Designing a minibinder for ribosomal protein uL23

The starting design is a 90-residue minibinder that lays its second and third helices against uL23, a protein of the bacterial large ribosomal subunit. All structures and outcomes here are computed, and none has been confirmed by experiment.

Target sequence: MKQEKLSLNDVLIRPIITEKALILREQRKYVFEVNPLANKNLVKEAVEKLFNVKVEKVNILNMKPKPKRRGIFEGKTRSWKKAVVTLKEGYTIKELEGEH

Starting binder: EEELLRRYREAYELYKELPPRQAAKPARSAFFWLRVFVRSMLKTDDPEEKRRYADNARYALEEFERHRARYLRYVAEGGDEDEPIYEEYQ

The predicted pose of the binder on its target:
């Protein structure tokens, strides 16, 4: 057993702030890029503890970025995970309001 | 609080030296969240919210310092900067 587990700060890499992602916030859904080794339970725990909210469910999508440049740089792109976090009624994440 | 802001400004100067490479991603992510919580702390007038944001900022600051130290050691030892270095998965 390792001495330390993946820290909660390592689970959530950044919020996704596309127009579609911002529209989902009206349905209490927040979209994040998450650590590729994170699971639903870790994402739920991280969001609840960092933002003091209650999570109803988490949906995880495995994303594969398209290469921007072929050849020399093909080995530098990585897959990433996207998490759509649905909060229980009455909760929002105030910390993310106005973030770019 | 004034101590936190001083450490935040110092962390920002160190953050600017981190490249956008996979090995540095944990440290860069921790700094992103540090900034989020510091800005939230400065925007709110609610003392209880301000305290919570400050605690989260201190947590993110400690994570930034840890991950930065690990990154610097990893690079000094010849590590592949295109590989992420998370504790449980490295």
């Amino acid at each position: 057993m390792k001495q330390e587990k993946l820290s909660l700060n390592d689970v959530l890499i950044r919020p996704i702030i596309t127009e579609k992602a911002l529209i989902l916030r009206e349905q209490r859904k927040y979209v994040f890029e998450v650590n590729p080794l994170a699971n639903k339970n870790l994402v739920k725990e991280a969001v609840e503890k960092l933002f003091n909210v209650k999570v109803e469910k988490v949906n995880i999508l495995n994303m594969k970025p398209k290469p921007k440049r072929r050849g020399i740089f093909e080995g530098k792109t990585r897959s990433w995970k996207k998490a759509v976090v649905t909060l229980k009624e009455g909760y929002t994440i105030k910390e993310l309001e106005g973030e770019h | 609080e004034e101590e936190l802001l001083r450490r935040y400004r110092e962390a920002y100067e160190l953050y600017k030296e981190l490249p956008p490479r996979q090995a540095a991603k944990p440290a860069r992510s921790a700094f992103f969240w540090l900034r989020v919580f510091v800005r939230s702390m400065l925007k709110t007038d609610d003392p209880e919210e301000k305290r919570r944001y400050a605690d989260n900022a201190r947590y993110a600051l400690e994570e930034f310092e840890r991950h930065r130290a690990r990154y610097l050691r990893y690079v000094a030892e010849g590590g592949d900067e295109d590989e992420p270095i998370y504790e449980e998965y490295q």

On the binder's second helix, Trp33 nestles among target residues including Leu12, Ile13, Pro15 and Phe51, while binder Phe37 rests against target Leu50 and Phe51. The third helix runs past target Asn9, Asp10 and Leu50, and the binder's tail reaches target Leu6 and Leu37. Each mutant is made by editing the template, meaning the best binder so far.

Is the Glu49Ile mutant predicted to be the better binder? No, it is predicted to be far worse. Binder Glu49, on the third helix, has no steady target contact, yet with isoleucine there the complex cannot be modelled reliably. The template's contacts do not explain so large a loss.

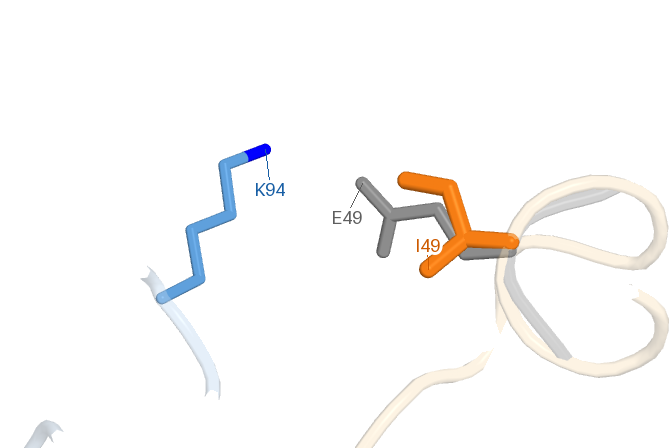
Glu49Ile overlaid on the template's pose near target Lys94, with the old side chain gray, the new one orange and the target blue. Each close-up shows one of several predicted models, with close polar atoms joined by dashes; the description keeps to bonds found in a majority of the models.

Would Tyr59Glu strengthen the binder's grip on the target? Yes, it strengthens predicted binding, and this mutant becomes the template. The third-helix tyrosine lies against target Asn9, which glutamate only grazes. The benefit may be indirect: binder Arg52 gains a hydrogen bond to the backbone of target Leu50, and binder Tyr86 settles against target Pro36.

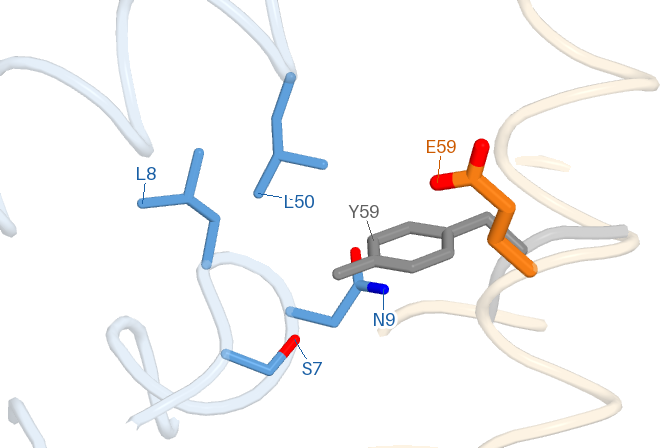
Tyr59Glu beside target Ser7, Leu8, Asn9 and Leu50.

What does Asn56Leu do to affinity for the target? It lowers predicted affinity sharply. Binder Asn56 hydrogen-bonds from the third helix to the backbone of target Leu50, whereas the mutant finds no convincing placement. Leucine is similar in size but cannot form that bond, which suggests the amide matters.

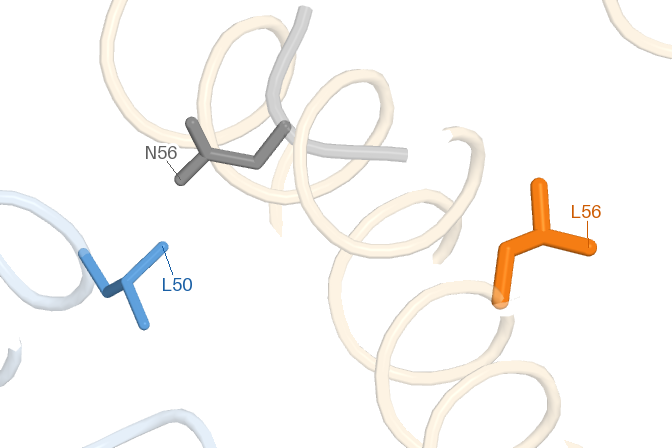
Asn56Leu overlaid on the template's pose beside target Leu50.

Is binding preserved, improved or reduced following Ser29Asn with His67Asn? It is predicted to be greatly reduced. Binder Ser29 hydrogen-bonds to the backbone of target Ile13, and binder His67 to target Asp10. With both replaced, the binder's position is uncertain. Asparagine may have the wrong reach at either site, but the two effects cannot be separated.

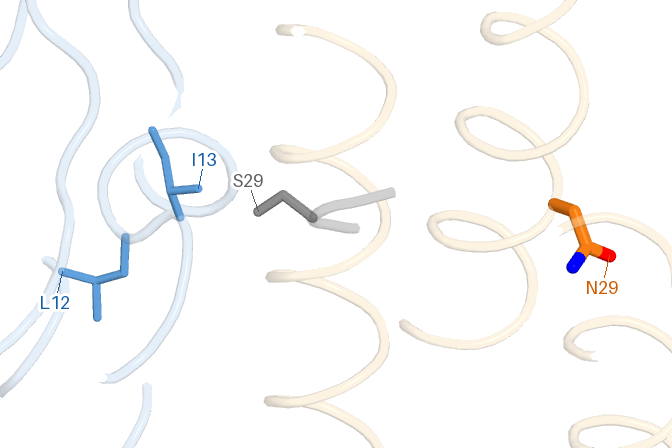
Ser29Asn overlaid on the template's pose beside target Leu12 and Ile13.

Is Ser40His predicted to make a better binder? No, a much poorer one. Binder Ser40, on the second helix, just brushes target Glu95, and the histidine mutant has no dependable bound arrangement. There may be too little room for a ring here.

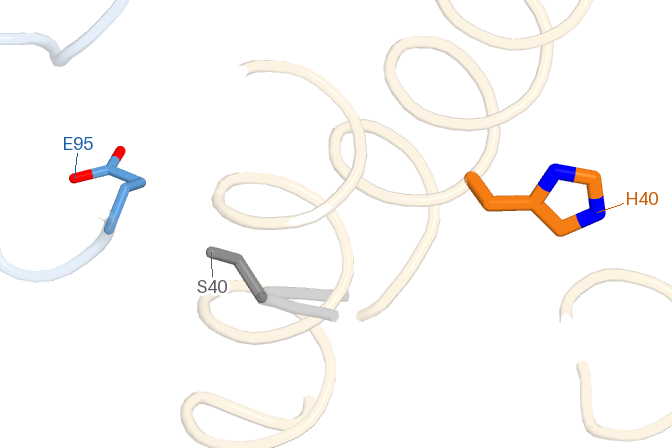
Ser40His overlaid on the template's pose beside target Glu95.

Would Phe37Tyr with Glu83Leu tighten the grip? No, the modelled grip is far weaker. Binder Phe37 sits against target Leu50, Phe51 and Glu95, and binder Glu83 forms a salt bridge with target Arg78. The mutant cannot be placed with confidence. A hydroxyl in a largely oily patch, the missing charge, or both could be responsible.

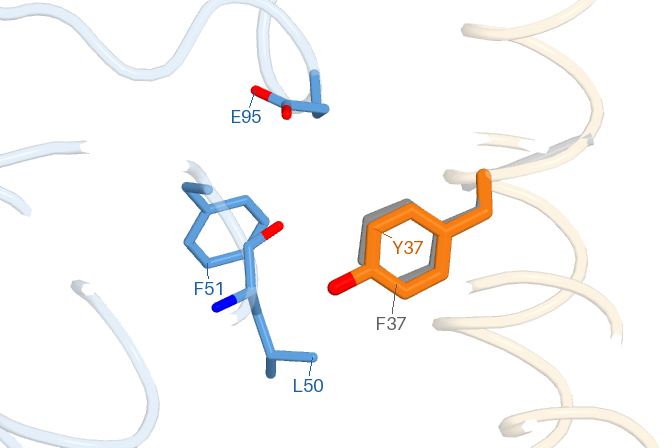
Phe37Tyr overlaid on the template's pose beside target Leu50, Phe51 and Glu95.

What does Lys25Glu do to affinity? It lowers the computed affinity. The second-helix lysine pairs with target Glu33. Glutamate pairs with target Arg14 instead, but brings a like charge close to Glu33, and that repulsion is a plausible cause. Other contacts shift too, including loss of the bridge from binder Glu83 to target Arg78.

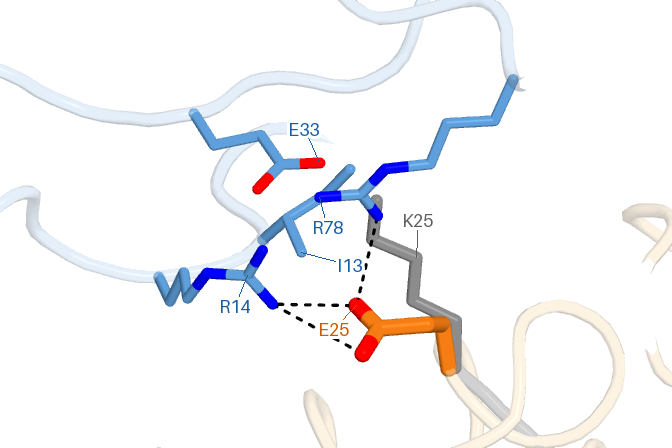
Lys25Glu among target Ile13, Arg14, Glu33 and Arg78.

Does Tyr89Glu preserve, improve or reduce binding? It reduces predicted binding. In the binder's tail, Tyr89 leans on target Leu6, while glutamate makes no lasting contact. A charged side chain is probably a poor substitute for a ring against this nonpolar spot.

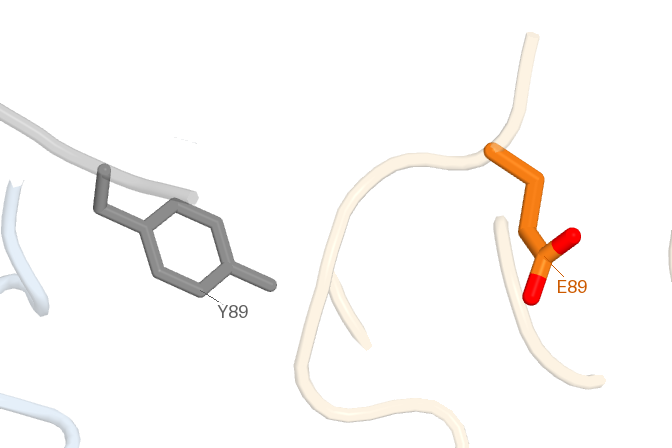
Tyr89Glu, with the template overlaid on the new pose and no target residue near enough to draw.

Is the mutant carrying Arg52His and Glu63Thr predicted to bind better? Yes, and both third-helix edits join the template. Binder His52 keeps arginine's hydrogen bond to the backbone of target Leu50 but gives up contacts with target Asn52 and Glu95. Binder Thr63 removes a negative charge near target Asp10, hydrogen-bonds to target Ser7 and touches target Asn9. Relief of repulsion is a reasonable explanation, though neither edit is tested alone.

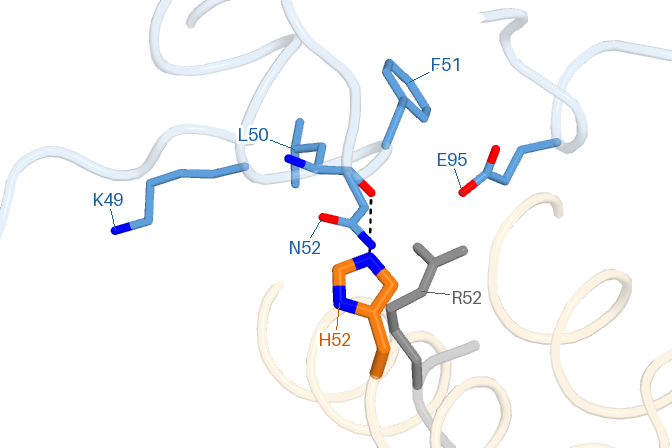
Arg52His beside target Lys49, Leu50, Phe51, Asn52 and Glu95.

Would Phe37Lys strengthen the binder's hold? No, it greatly weakens the predicted hold. Phenylalanine covers target Leu50 and Phe51. Lysine still touches Phe51, bridges to target Glu95 and bonds to the Leu50 backbone, but binder His52 and Asn56 lose their own bonds to that backbone. The new polar contacts apparently cannot replace the ring and the arrangement around it.

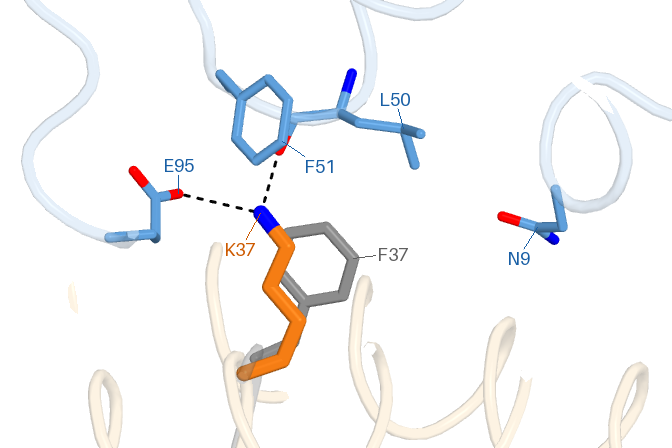
Phe37Lys among target Asn9, Leu50, Phe51 and Glu95.

What happens to affinity with Ala60Phe? Predicted affinity rises, and the edit enters the template. The third-helix alanine scarcely reaches target Asn9, whereas phenylalanine lies against both Asn9 and target Leu50, probably filling spare space. New polar contacts may also help: binder Glu59 with target Lys49, binder Thr63 with target Asn9, and binder Asp80 with target Lys76.

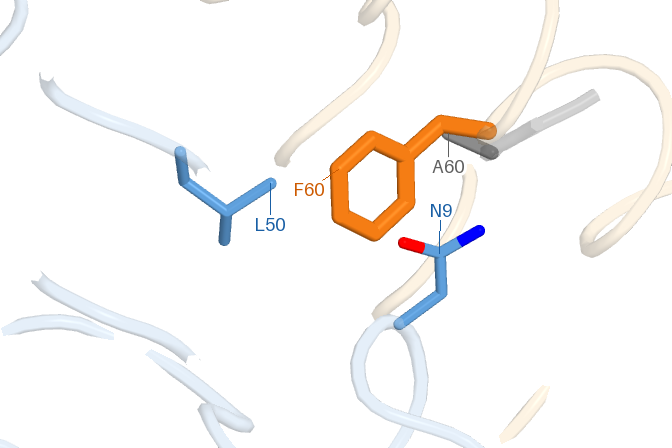
Ala60Phe beside target Asn9 and Leu50.

Is binding preserved, improved or reduced following Lys25Leu? It is predicted to be roughly preserved, so the template keeps lysine. Leucine trades the salt bridge with target Glu33 for nonpolar contact with target Ile13. The bridge thus seems replaceable, and glutamate's trouble here more likely comes from its negative charge.

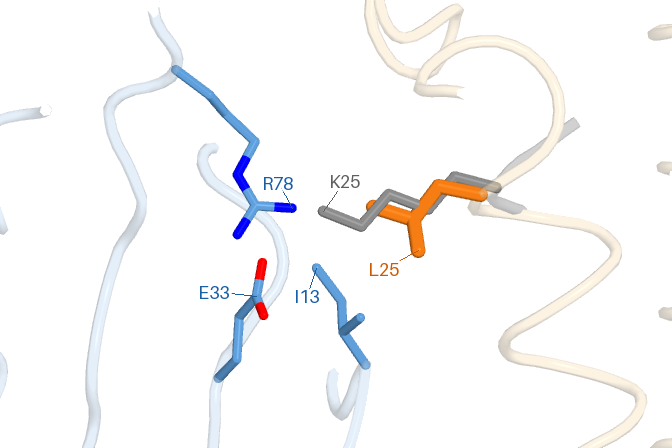
Lys25Leu among target Ile13, Glu33 and Arg78.

Is Gln90Ala predicted to give the better binder? No, it is predicted to be comparable and is not kept. The binder's terminal glutamine shares a backbone hydrogen bond with target Glu4, while alanine only skims target Leu37. Elsewhere, binder Arg66 gains a salt bridge and binder Asp80 loses one, so the changes may balance.

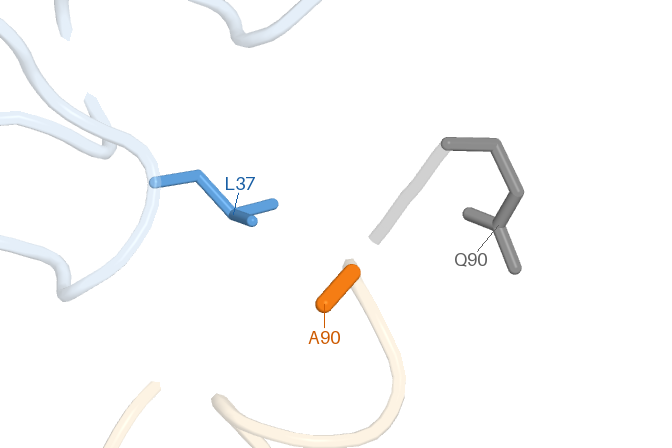
Gln90Ala near target Leu37, with the template overlaid on the new pose.

Would Thr63Tyr with His67Lys strengthen the grip? No, the computed grip is much weaker. Binder Tyr63 still touches target Asn9 but moves the hydrogen bond from there to target Asp10, and binder Lys67 replaces histidine's hydrogen bond to Asp10 with a salt bridge. Binder Asp80 also loses its bridge. These contacts do not explain the size of the drop, and neither edit can be singled out.

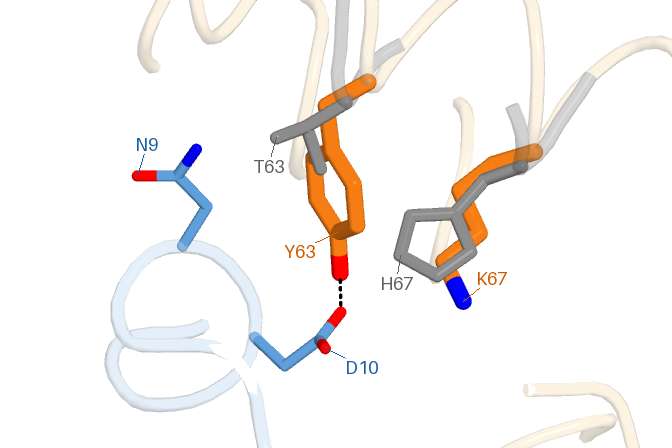
Thr63Tyr and His67Lys beside target Asn9 and Asp10.

What does Asp82Glu do to affinity? It leaves predicted affinity about unchanged, and the template stands. In the binder's tail, aspartate hardly meets target Lys76 and Arg78, while the longer glutamate reaches target Glu74 and makes a backbone hydrogen bond with Arg78. Contacts lost by binder Asp80 and Tyr86 may offset this.

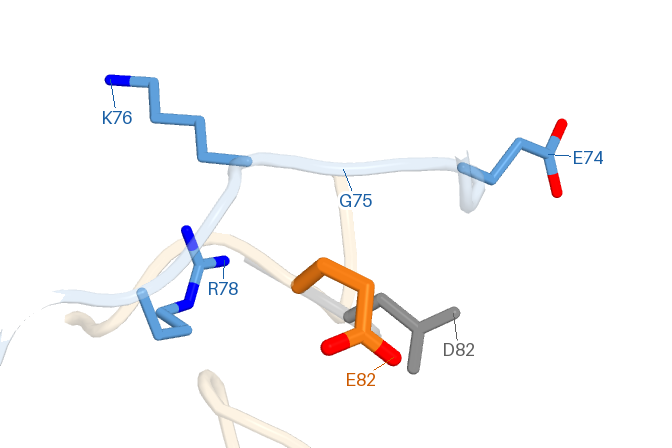
Asp82Glu beside target Glu74, Gly75, Lys76 and Arg78.

Does Ser40Ala preserve, improve or reduce binding? Modelled binding is about preserved, and serine stays. Both side chains make only glancing contact with target Glu95. Set beside the histidine mutant, this suggests that small size matters more here than the hydroxyl.

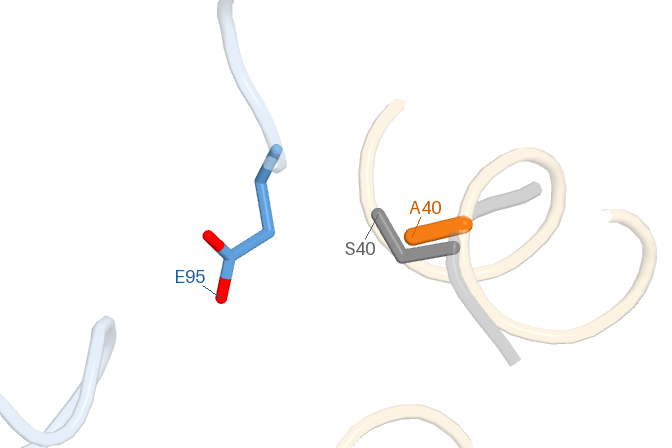
Ser40Ala beside target Glu95.

Is the Glu87Met mutant predicted to be the better binder? No, it is predicted to be similar, and glutamate stays. Binder Glu87, in the tail, has no stable target partner. Methionine finds target Leu37, but binder Asp80 loses its bridge to target Lys76, and the added nonpolar contact brings no clear net gain.

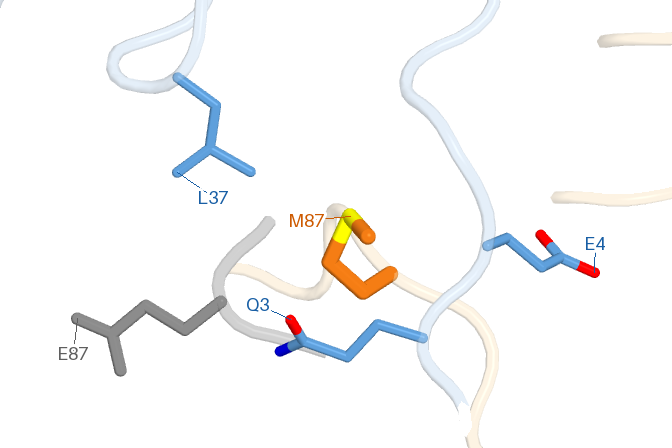
Glu87Met near target Gln3, Glu4 and Leu37, with the template overlaid on the new pose.

The best design overall carries Arg52His, Tyr59Glu, Ala60Phe and Glu63Thr, and is predicted to bind far better than the start, with a confidently modelled interface.

Final binder: EEELLRRYREAYELYKELPPRQAAKPARSAFFWLRVFVRSMLKTDDPEEKRHYADNAREFLETFERHRARYLRYVAEGGDEDEPIYEEYQ

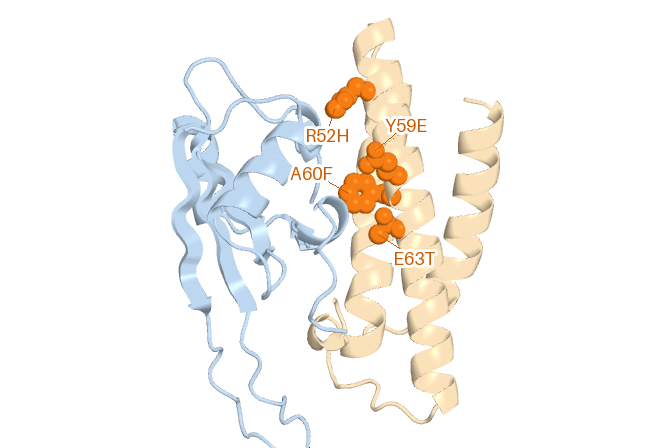
The final complex, with the target pale blue, the binder pale orange and side chains that differ from the start as orange spheres.

The predictions favor an aromatic core: binder Trp33, never varied here, among target Leu12 to Pro15 and Phe51, with binder Phe37 and Phe60 against target Leu50. Around it, they favor hydrogen bonds to the target backbone, most clearly from binder Asn56 and possibly from Ser29 and His52. Binder position 40 suits a small residue, 25 takes lysine or leucine, and 59 prefers glutamate to tyrosine. Neutral threonine at 63 appears to suit the surroundings of target Asp10, and tyrosine at 89 holds the tail against target Leu6. Binder Glu49, which pairs with target Lys94 in the final model, is also worth keeping.

On the binder, the predictions argue against glutamate at 25 or 89, lysine at 37, histidine's bulk at 40, isoleucine at 49 and leucine at 56. They give little reward for new contacts that come at the expense of existing ones.